Biochemist: Which surface of the target does this minibinder cover? The target is an S1C family serine protease from Acinetobacter.

Target sequence: MKKILFALLIFSFQSVFANPYMENYEFTEEYEDIRNSKDTKFLKPNEKVTVRYIDGVEEYFNYLSEGYVALGFSNFVSNSASNQEAIEQAKKVKAPLVLIIKTLLDQSFNINNVPKQSTNQLFYNFDAAFLALDESYKQTTLGIQFSDLPHDLVKKYQRNTGILVFLVYKNGPAYRSNILRDDVITQINGREVWKDNFSTILNEEKSKATPLKLTVIRDSTSKIIPVTLGW

Starting binder: MKEKSFEEIIKTLYEKYEEFKKKLKKLKKKGFNYRELEKEINEFEKELKKYVRENIKDEEERKKLEKIVAVLVRRLLFFIARFITYDPD

Co-folded model of the target and the binder:
């Protein structure tokens, strides 16, 4: 018996109920915070669910940059999953938008080892994200998401301060000023920043004068970028 | 030593994938950000491709297994995307 592949098939739950989006659904870690947010635009009664097929993770991040938040995800292999099944799950979790990455698998290969019928059915891998718009990103000062400086950049740039830009919200102050993903912000108005003090220094400097002057390392080159605040 | 069957190689790829997912969760708890996790996935892809090359001589079968590796890598990239751990400003 192919115990690992059989366990994947059983976990996929391709039984009488046959909705793989529901059976393979996992809530995001932040779901309880999102569920309690007053800013999240959940699916309204009688609102249509939008299903969109995308090419990969970068396109998913583009939706996040527009203010979408993920409620949950589904991942499975199927030869028969339909958009209606995705819509049913989206309605259950009140997601107005479902993004799907559908990847063709070889018909002689089945990652879940699902027995093929005698027909020439194609198997696909599905990665689905269930999204809702959350406009609270417009409450940010710069319109970014950031992290601590990772160890490889600490070594590369010979520094232990700064923050790494991960997401730049579309049409926000950072976006309009050409701040990019993977930029390292090292200073605000000449004041050194890192993860623990970034919000504090940003809040203090934004109440003084605008535009803010950000010192940014991009491709090992340091520059000062003025950022005009305001959404 | 007996050659591994196509099915045995697929089983091993999936076992490595599941073990690696656990590693990614541990790295996330240690504070690895998305960029660092993506680098770990890229190194893992190299490991899986090497395993396939070492255990399959037939080029057609090797290409099918490399497509499986690509699918597993795509799953991992989407899996770490679930870890929205970045702070909004």

Structural biologist: It covers a face of strands bordered by helices, with hydrophobic patches among acidic residues. Every structure and outcome here is computed, and none is measured. Each round is compared with the baseline, the best design so far, and only swaps that improve on it carry forward.

Biochemist: True or false: the Y34F+I68E+A81P binder holds less tightly than the starting one.

Structural biologist: True, far less tightly in the prediction. Binder residue 34 loses target Phe61, Glu68 only grazes target Phe109, and the binder shifts. Pro81 may distort the third helix, but the three effects can't be separated.

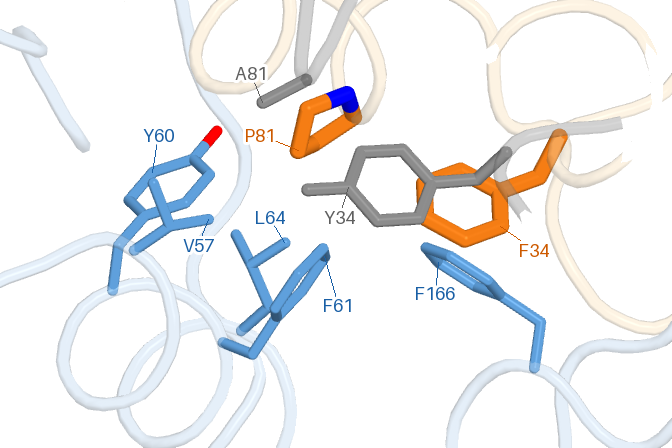
Y34F and A81P near target Tyr60, Phe61 and Phe166, with old side chains gray, new ones orange and target residues blue. Here and below, any dashes link polar atoms that lie close in one sampled model; the description keeps to bonds found in a majority of the models.

Biochemist: Would you expect D87K+D89V to destabilise the complex?

Structural biologist: No, it is predicted to be stabilised, and this becomes the baseline. Binder residue 87 gives up its salt bridge to target Lys195. Val89 packs against target Ile144, Phe146, Phe198 and Leu202 and bonds backbone to backbone with target residues 142 to 144. That greasy pocket plausibly suits valine better than aspartate.

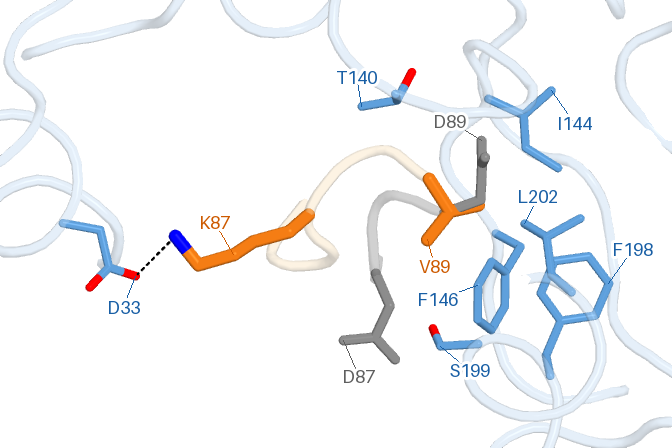
D87K and D89V beside target Ile144, Phe146, Phe198 and Leu202.

Biochemist: Does R35W+A81P bring about stronger binding?

Structural biologist: No, predicted binding weakens greatly. The binder's Arg35 pairs with target Asp152 and Asp182, whereas tryptophan keeps only target Pro150. Pro81 comes away from target Tyr60 and Phe61 as the binder shifts.

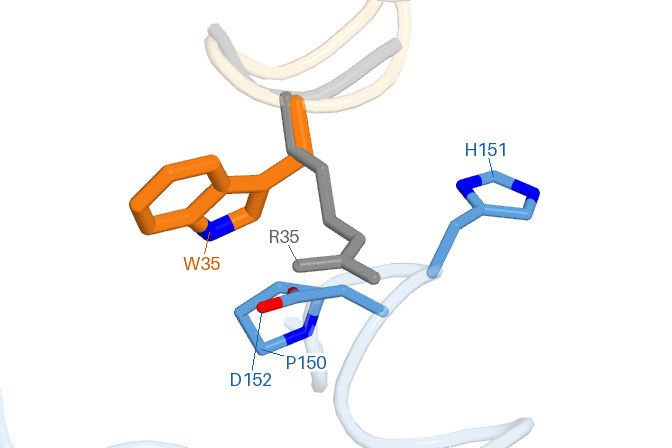
R35W near target Pro150, His151 and Asp152, with the old binder laid onto the new pose.

Biochemist: True or false: Y34W+F78H binds less tightly than the baseline.

Structural biologist: True, by a wide predicted margin. The binder's Trp34 keeps both aromatic partners, which points suspicion at His78. Phenylalanine there fills a site including target Val57, Tyr60, Phe73 and Ile101; the more polar histidine only meets target Asp127 and hydrogen-bonds to target Asn75.

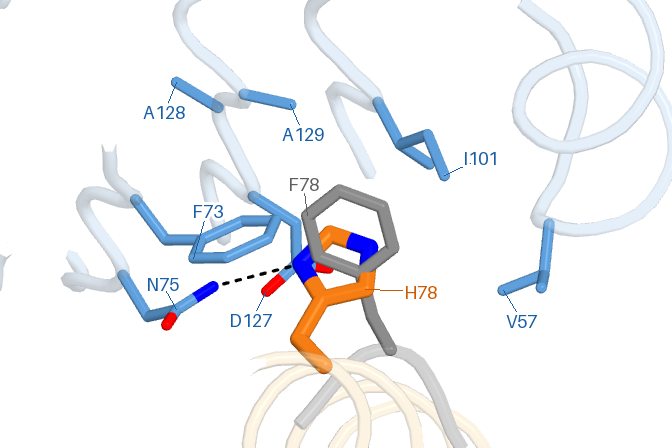
F78H among target Val57, Phe73, Asn75, Ile101 and Asp127.

Biochemist: Would T85V+V89R destabilise the complex?

Structural biologist: Yes, that is the prediction. The binder's Val85 still touches target Glu30. Arg89 keeps the backbone bonds and reaches target Ser199, but loses target Ile144, Phe198 and Leu202, probably a poor trade of hydrophobic packing for a hydrogen bond.

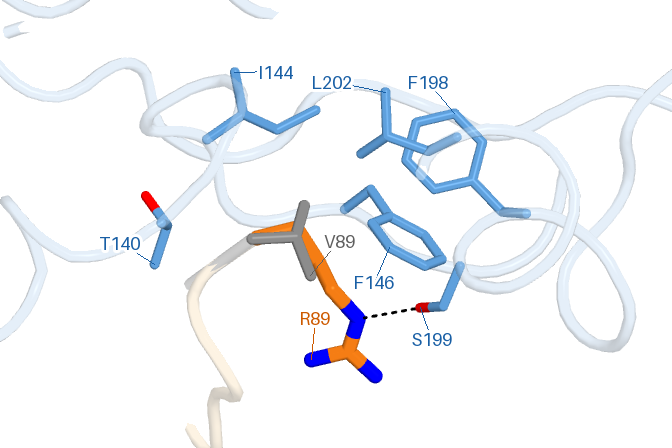
V89R beside target Ile144, Phe146, Phe198, Ser199 and Leu202.

Biochemist: Does F78L+Y86E strengthen binding?

Structural biologist: No, modelled binding weakens. The binder's smaller Leu78 loses target Phe73 and Ala128. Glu86 forms a backbone hydrogen bond to target Gln145 but lacks tyrosine's packing against target Phe146 and Ser147. Either loss could matter.

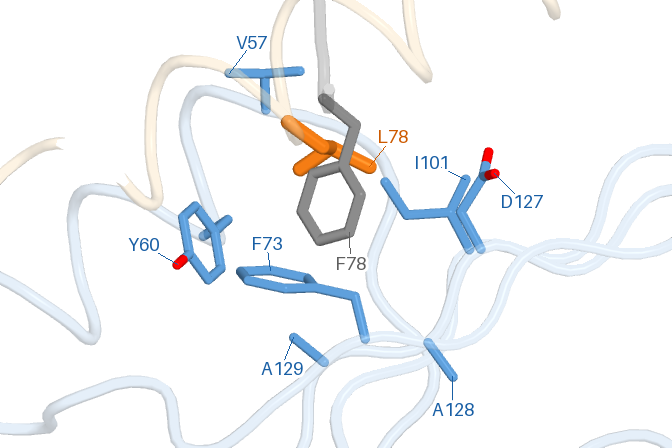
F78L among target Val57, Tyr60, Phe73 and Ile101.

Biochemist: True or false: I84A loosens binding.

Structural biologist: False; predicted binding is roughly equal, and the baseline keeps Ile84. Alanine still touches target Phe61 and Phe166, suggesting that bulk matters little at this loop position.

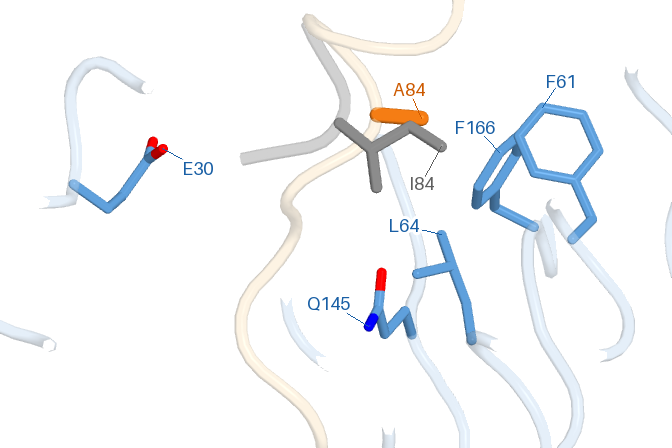
I84A near target Phe61, Leu64 and Phe166.

Biochemist: Would you expect L77Y+F78H to destabilise the complex?

Structural biologist: Yes, the computed loss is large. The binder's Leu77 only brushes the target, and tyrosine finds no lasting partner. His78 retains just target Val57, again suggesting that histidine serves this hydrophobic site poorly.

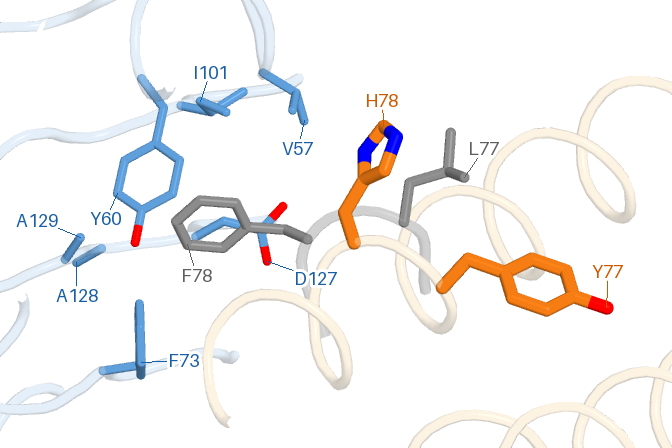
L77Y and F78H near target Val57, Tyr60, Phe73 and Ile101.

Biochemist: Does K39P give stronger binding?

Structural biologist: No, binding is predicted to weaken. The binder's Lys39 only grazes target Asp152 in this baseline, so lost contact explains little. Proline lacks a backbone amide hydrogen and may disturb the second helix.

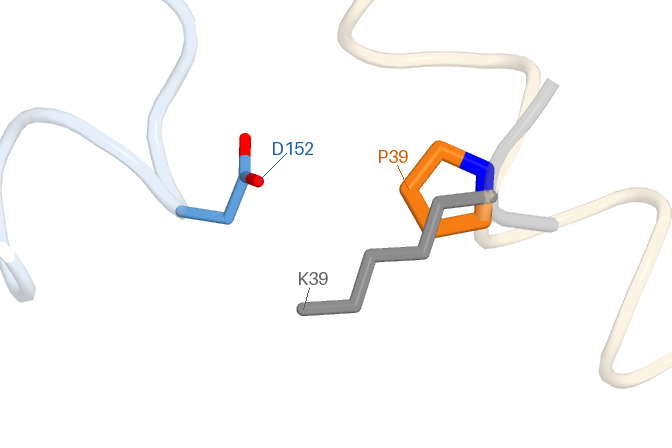
K39P beside target Asp152.

Biochemist: True or false: R35M+L72R binds less tightly.

Structural biologist: True, much less tightly as modelled. Binder residue 35 loses its packing and both salt bridges. Residue 72 leaves target Phe109 for Phe11 as the binder moves toward the target's N-terminal segment. Removing one charge and putting another at a hydrophobic contact could both contribute.

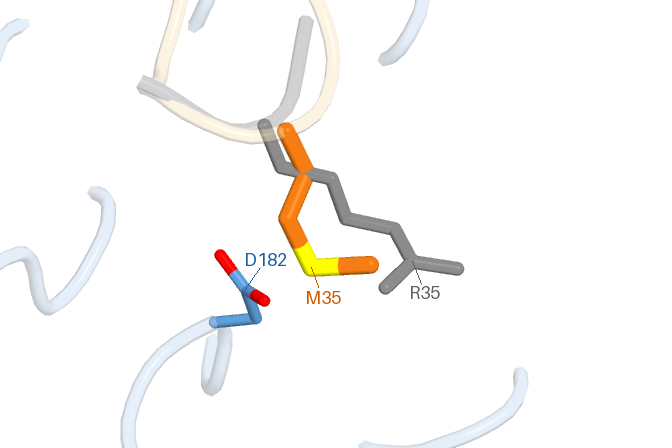
R35M and target Asp182, with the old binder laid onto the new pose.

Biochemist: Would V71W+R82K make the complex less stable?

Structural biologist: Yes, predicted stability falls. The binder's Trp71 adds contact with target Phe109, while Lys82 stays against target Phe73 but loses arginine's salt bridge to target Glu26. Lysine's shorter reach or tryptophan's bulk may be responsible.

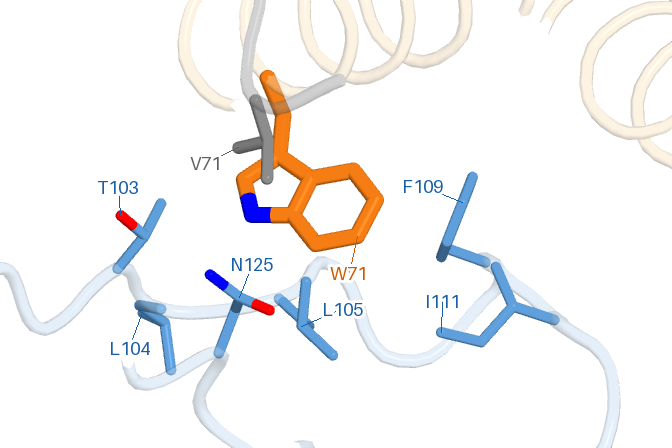
V71W near target Thr103, Leu105, Phe109 and Asn125.

Biochemist: Does Y34R bring about stronger binding?

Structural biologist: No, computed binding weakens sharply. The binder's Arg34 still lies against target Phe61 and Phe166, but brings positive charge near target Arg181. Repulsion and the loss of an aromatic ring are plausible causes.

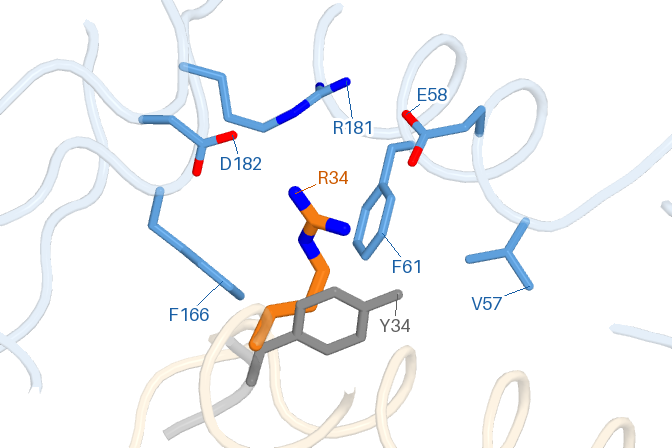
Y34R beside target Phe61, Phe166 and Arg181.

Biochemist: True or false: E36R+K64R binds less tightly.

Structural biologist: False; it is predicted to bind more tightly and becomes the baseline. The binder's Arg64 forms a salt bridge with target Asp106, which lysine hardly reaches. Arg36 loses contact with target Pro150 and His151, though removing an acid near target Asp152 might help. Binder Tyr86 also leaves target Phe146 and Ser147.

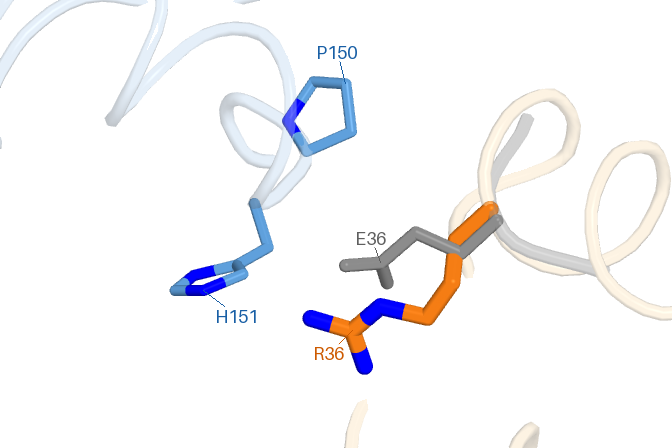
E36R near target Pro150 and His151.

Biochemist: Would you expect N33K+T85P to destabilise the complex?

Structural biologist: Yes, severely, according to the prediction. The binder's Lys33 loses asparagine's hydrogen bond to the backbone of target Asp148, and Pro85 loses threonine's packing against target Glu30. Both loop positions may need a particular geometry.

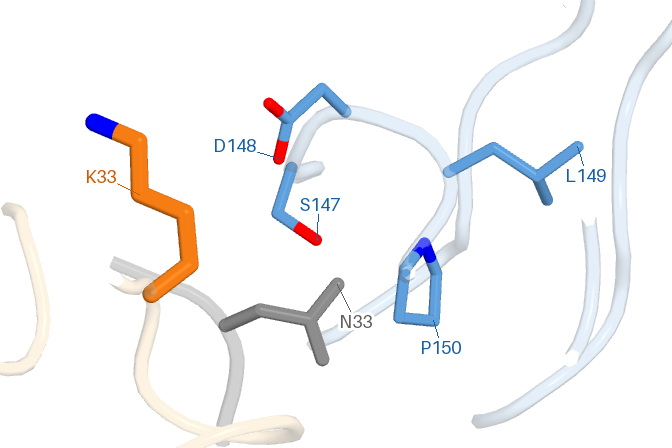
N33K beside target Ser147, Asp148 and Pro150.

Biochemist: Does F78Y+Y86K strengthen binding?

Structural biologist: No, expected binding weakens. The binder's Tyr78 gains target Val57 but loses target Phe73, perhaps to accommodate its hydroxyl. In this baseline, binder Tyr86 rests against target Val69, Asp134 and Tyr137; lysine adds a salt bridge to that aspartate but loses the target tyrosine.

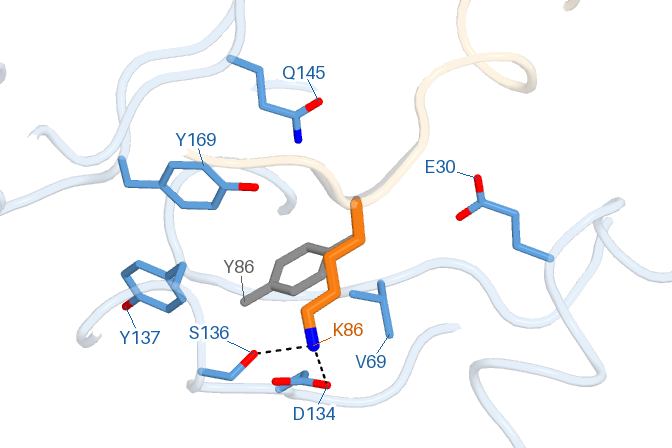
Y86K near target Val69, Asp134, Ser136 and Tyr137.

Biochemist: True or false: Y86R binds less tightly.

Structural biologist: False; modelled binding tightens, giving a new baseline. The binder's Arg86 preserves packing against target Val69, Asp134 and Tyr137, adding a salt bridge to the aspartate and a hydrogen bond to target Gly67's backbone. Its flat, charged end seems to combine tyrosine's packing with lysine's charge.

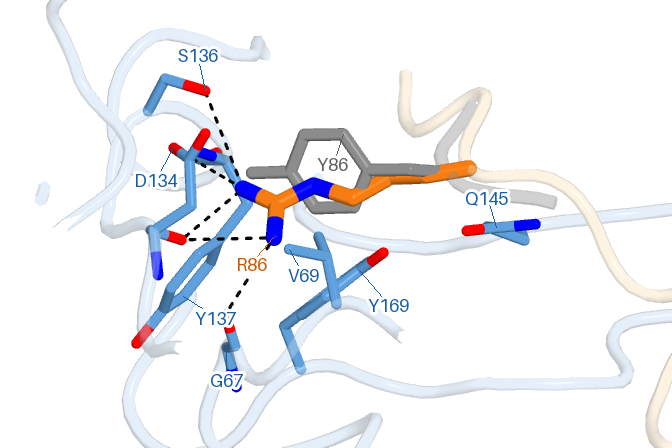
Y86R among target Gly67, Val69, Asp134 and Tyr137.

Biochemist: Would K23R+P88R destabilise the complex?

Structural biologist: Yes, predicted stability drops steeply. Binder position 23 has no lasting contact either way. Arg88 keeps proline's partners, target Tyr137, Thr140 and Tyr169, and adds others, so local contacts don't explain it. Proline's rigidity may matter, and binder Arg35 also loses its salt bridge to target Asp152.

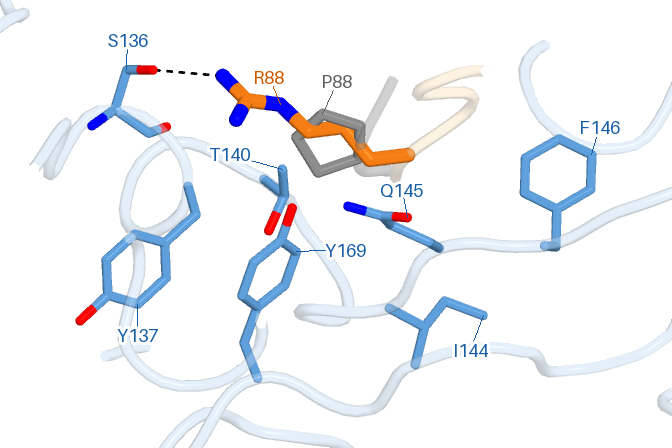
P88R near target Ser136, Tyr137, Thr140 and Tyr169.

Biochemist: Does I10V+R74D+R75Q bring about stronger binding?

Structural biologist: Yes, stronger binding is predicted, and these swaps carry forward. The contacts offer little explanation: binder residue 10 still skims target Ser108, Gln75 keeps arginine's hydrogen bond to target Asn125, and Asp74 loses a bond to target Asp55's backbone. Binder Phe6 gains contact with target Ser108.

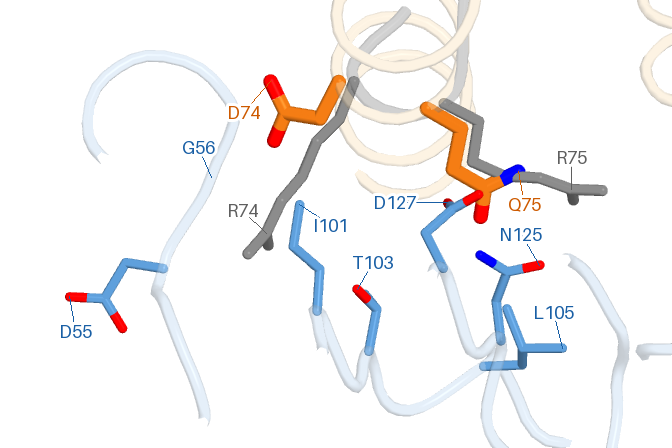
R74D and R75Q near target Asp55, Asn125 and Asp127.

Biochemist: Which design comes out best overall?

Structural biologist: The one carrying I10V+E36R+K64R+R74D+R75Q+Y86R+D87K+D89V. It is predicted to be far better than the start, with a confidently modelled interface.

Its sequence: MKEKSFEEIVKTLYEKYEEFKKKLKKLKKKGFNYRRLEKEINEFEKELKKYVRENIKDEEERKRLEKIVAVLVDQLLFFIARFITRKPV

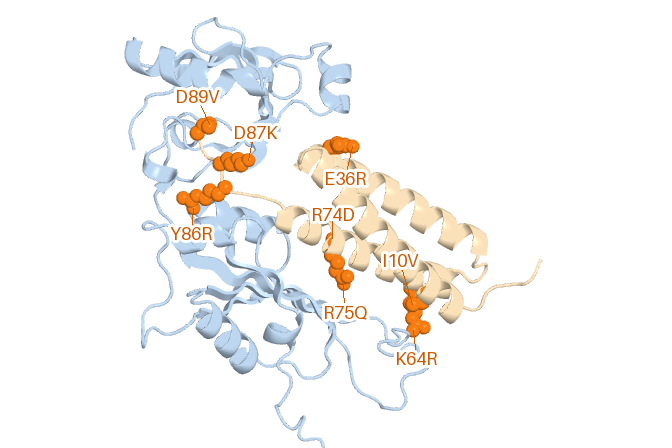
The whole final complex, with the target pale blue, the binder pale orange and side chains that differ from the start as orange spheres.

Biochemist: So what does this target want from a binder?

Structural biologist: The predictions favor hydrophobic anchors: binder Phe78 against target Tyr60, Phe73 and Ile101, binder Tyr34 against target Phe61, and binder Val89 in the pocket around target Phe146, its backbone paired with the target's. Around these, they favor binder arginines at 35, 64, 82 and 86, facing target Asp152, Asp106, Glu26 and Asp134 respectively. Of these positions, only 34 and 86 are tested by lone swaps; the rest are inferred from combinations.

They also favor keeping the binder's Asn33, Thr85 and Pro88, while position 84 tolerates alanine. They disfavor designs with proline at helical positions 39 or 81, with histidine, leucine or tyrosine at 78, or with arginine at the hydrophobic contacts of 34 and 89. Positive charge appears most useful where a target acid can receive it and the surrounding packing survives.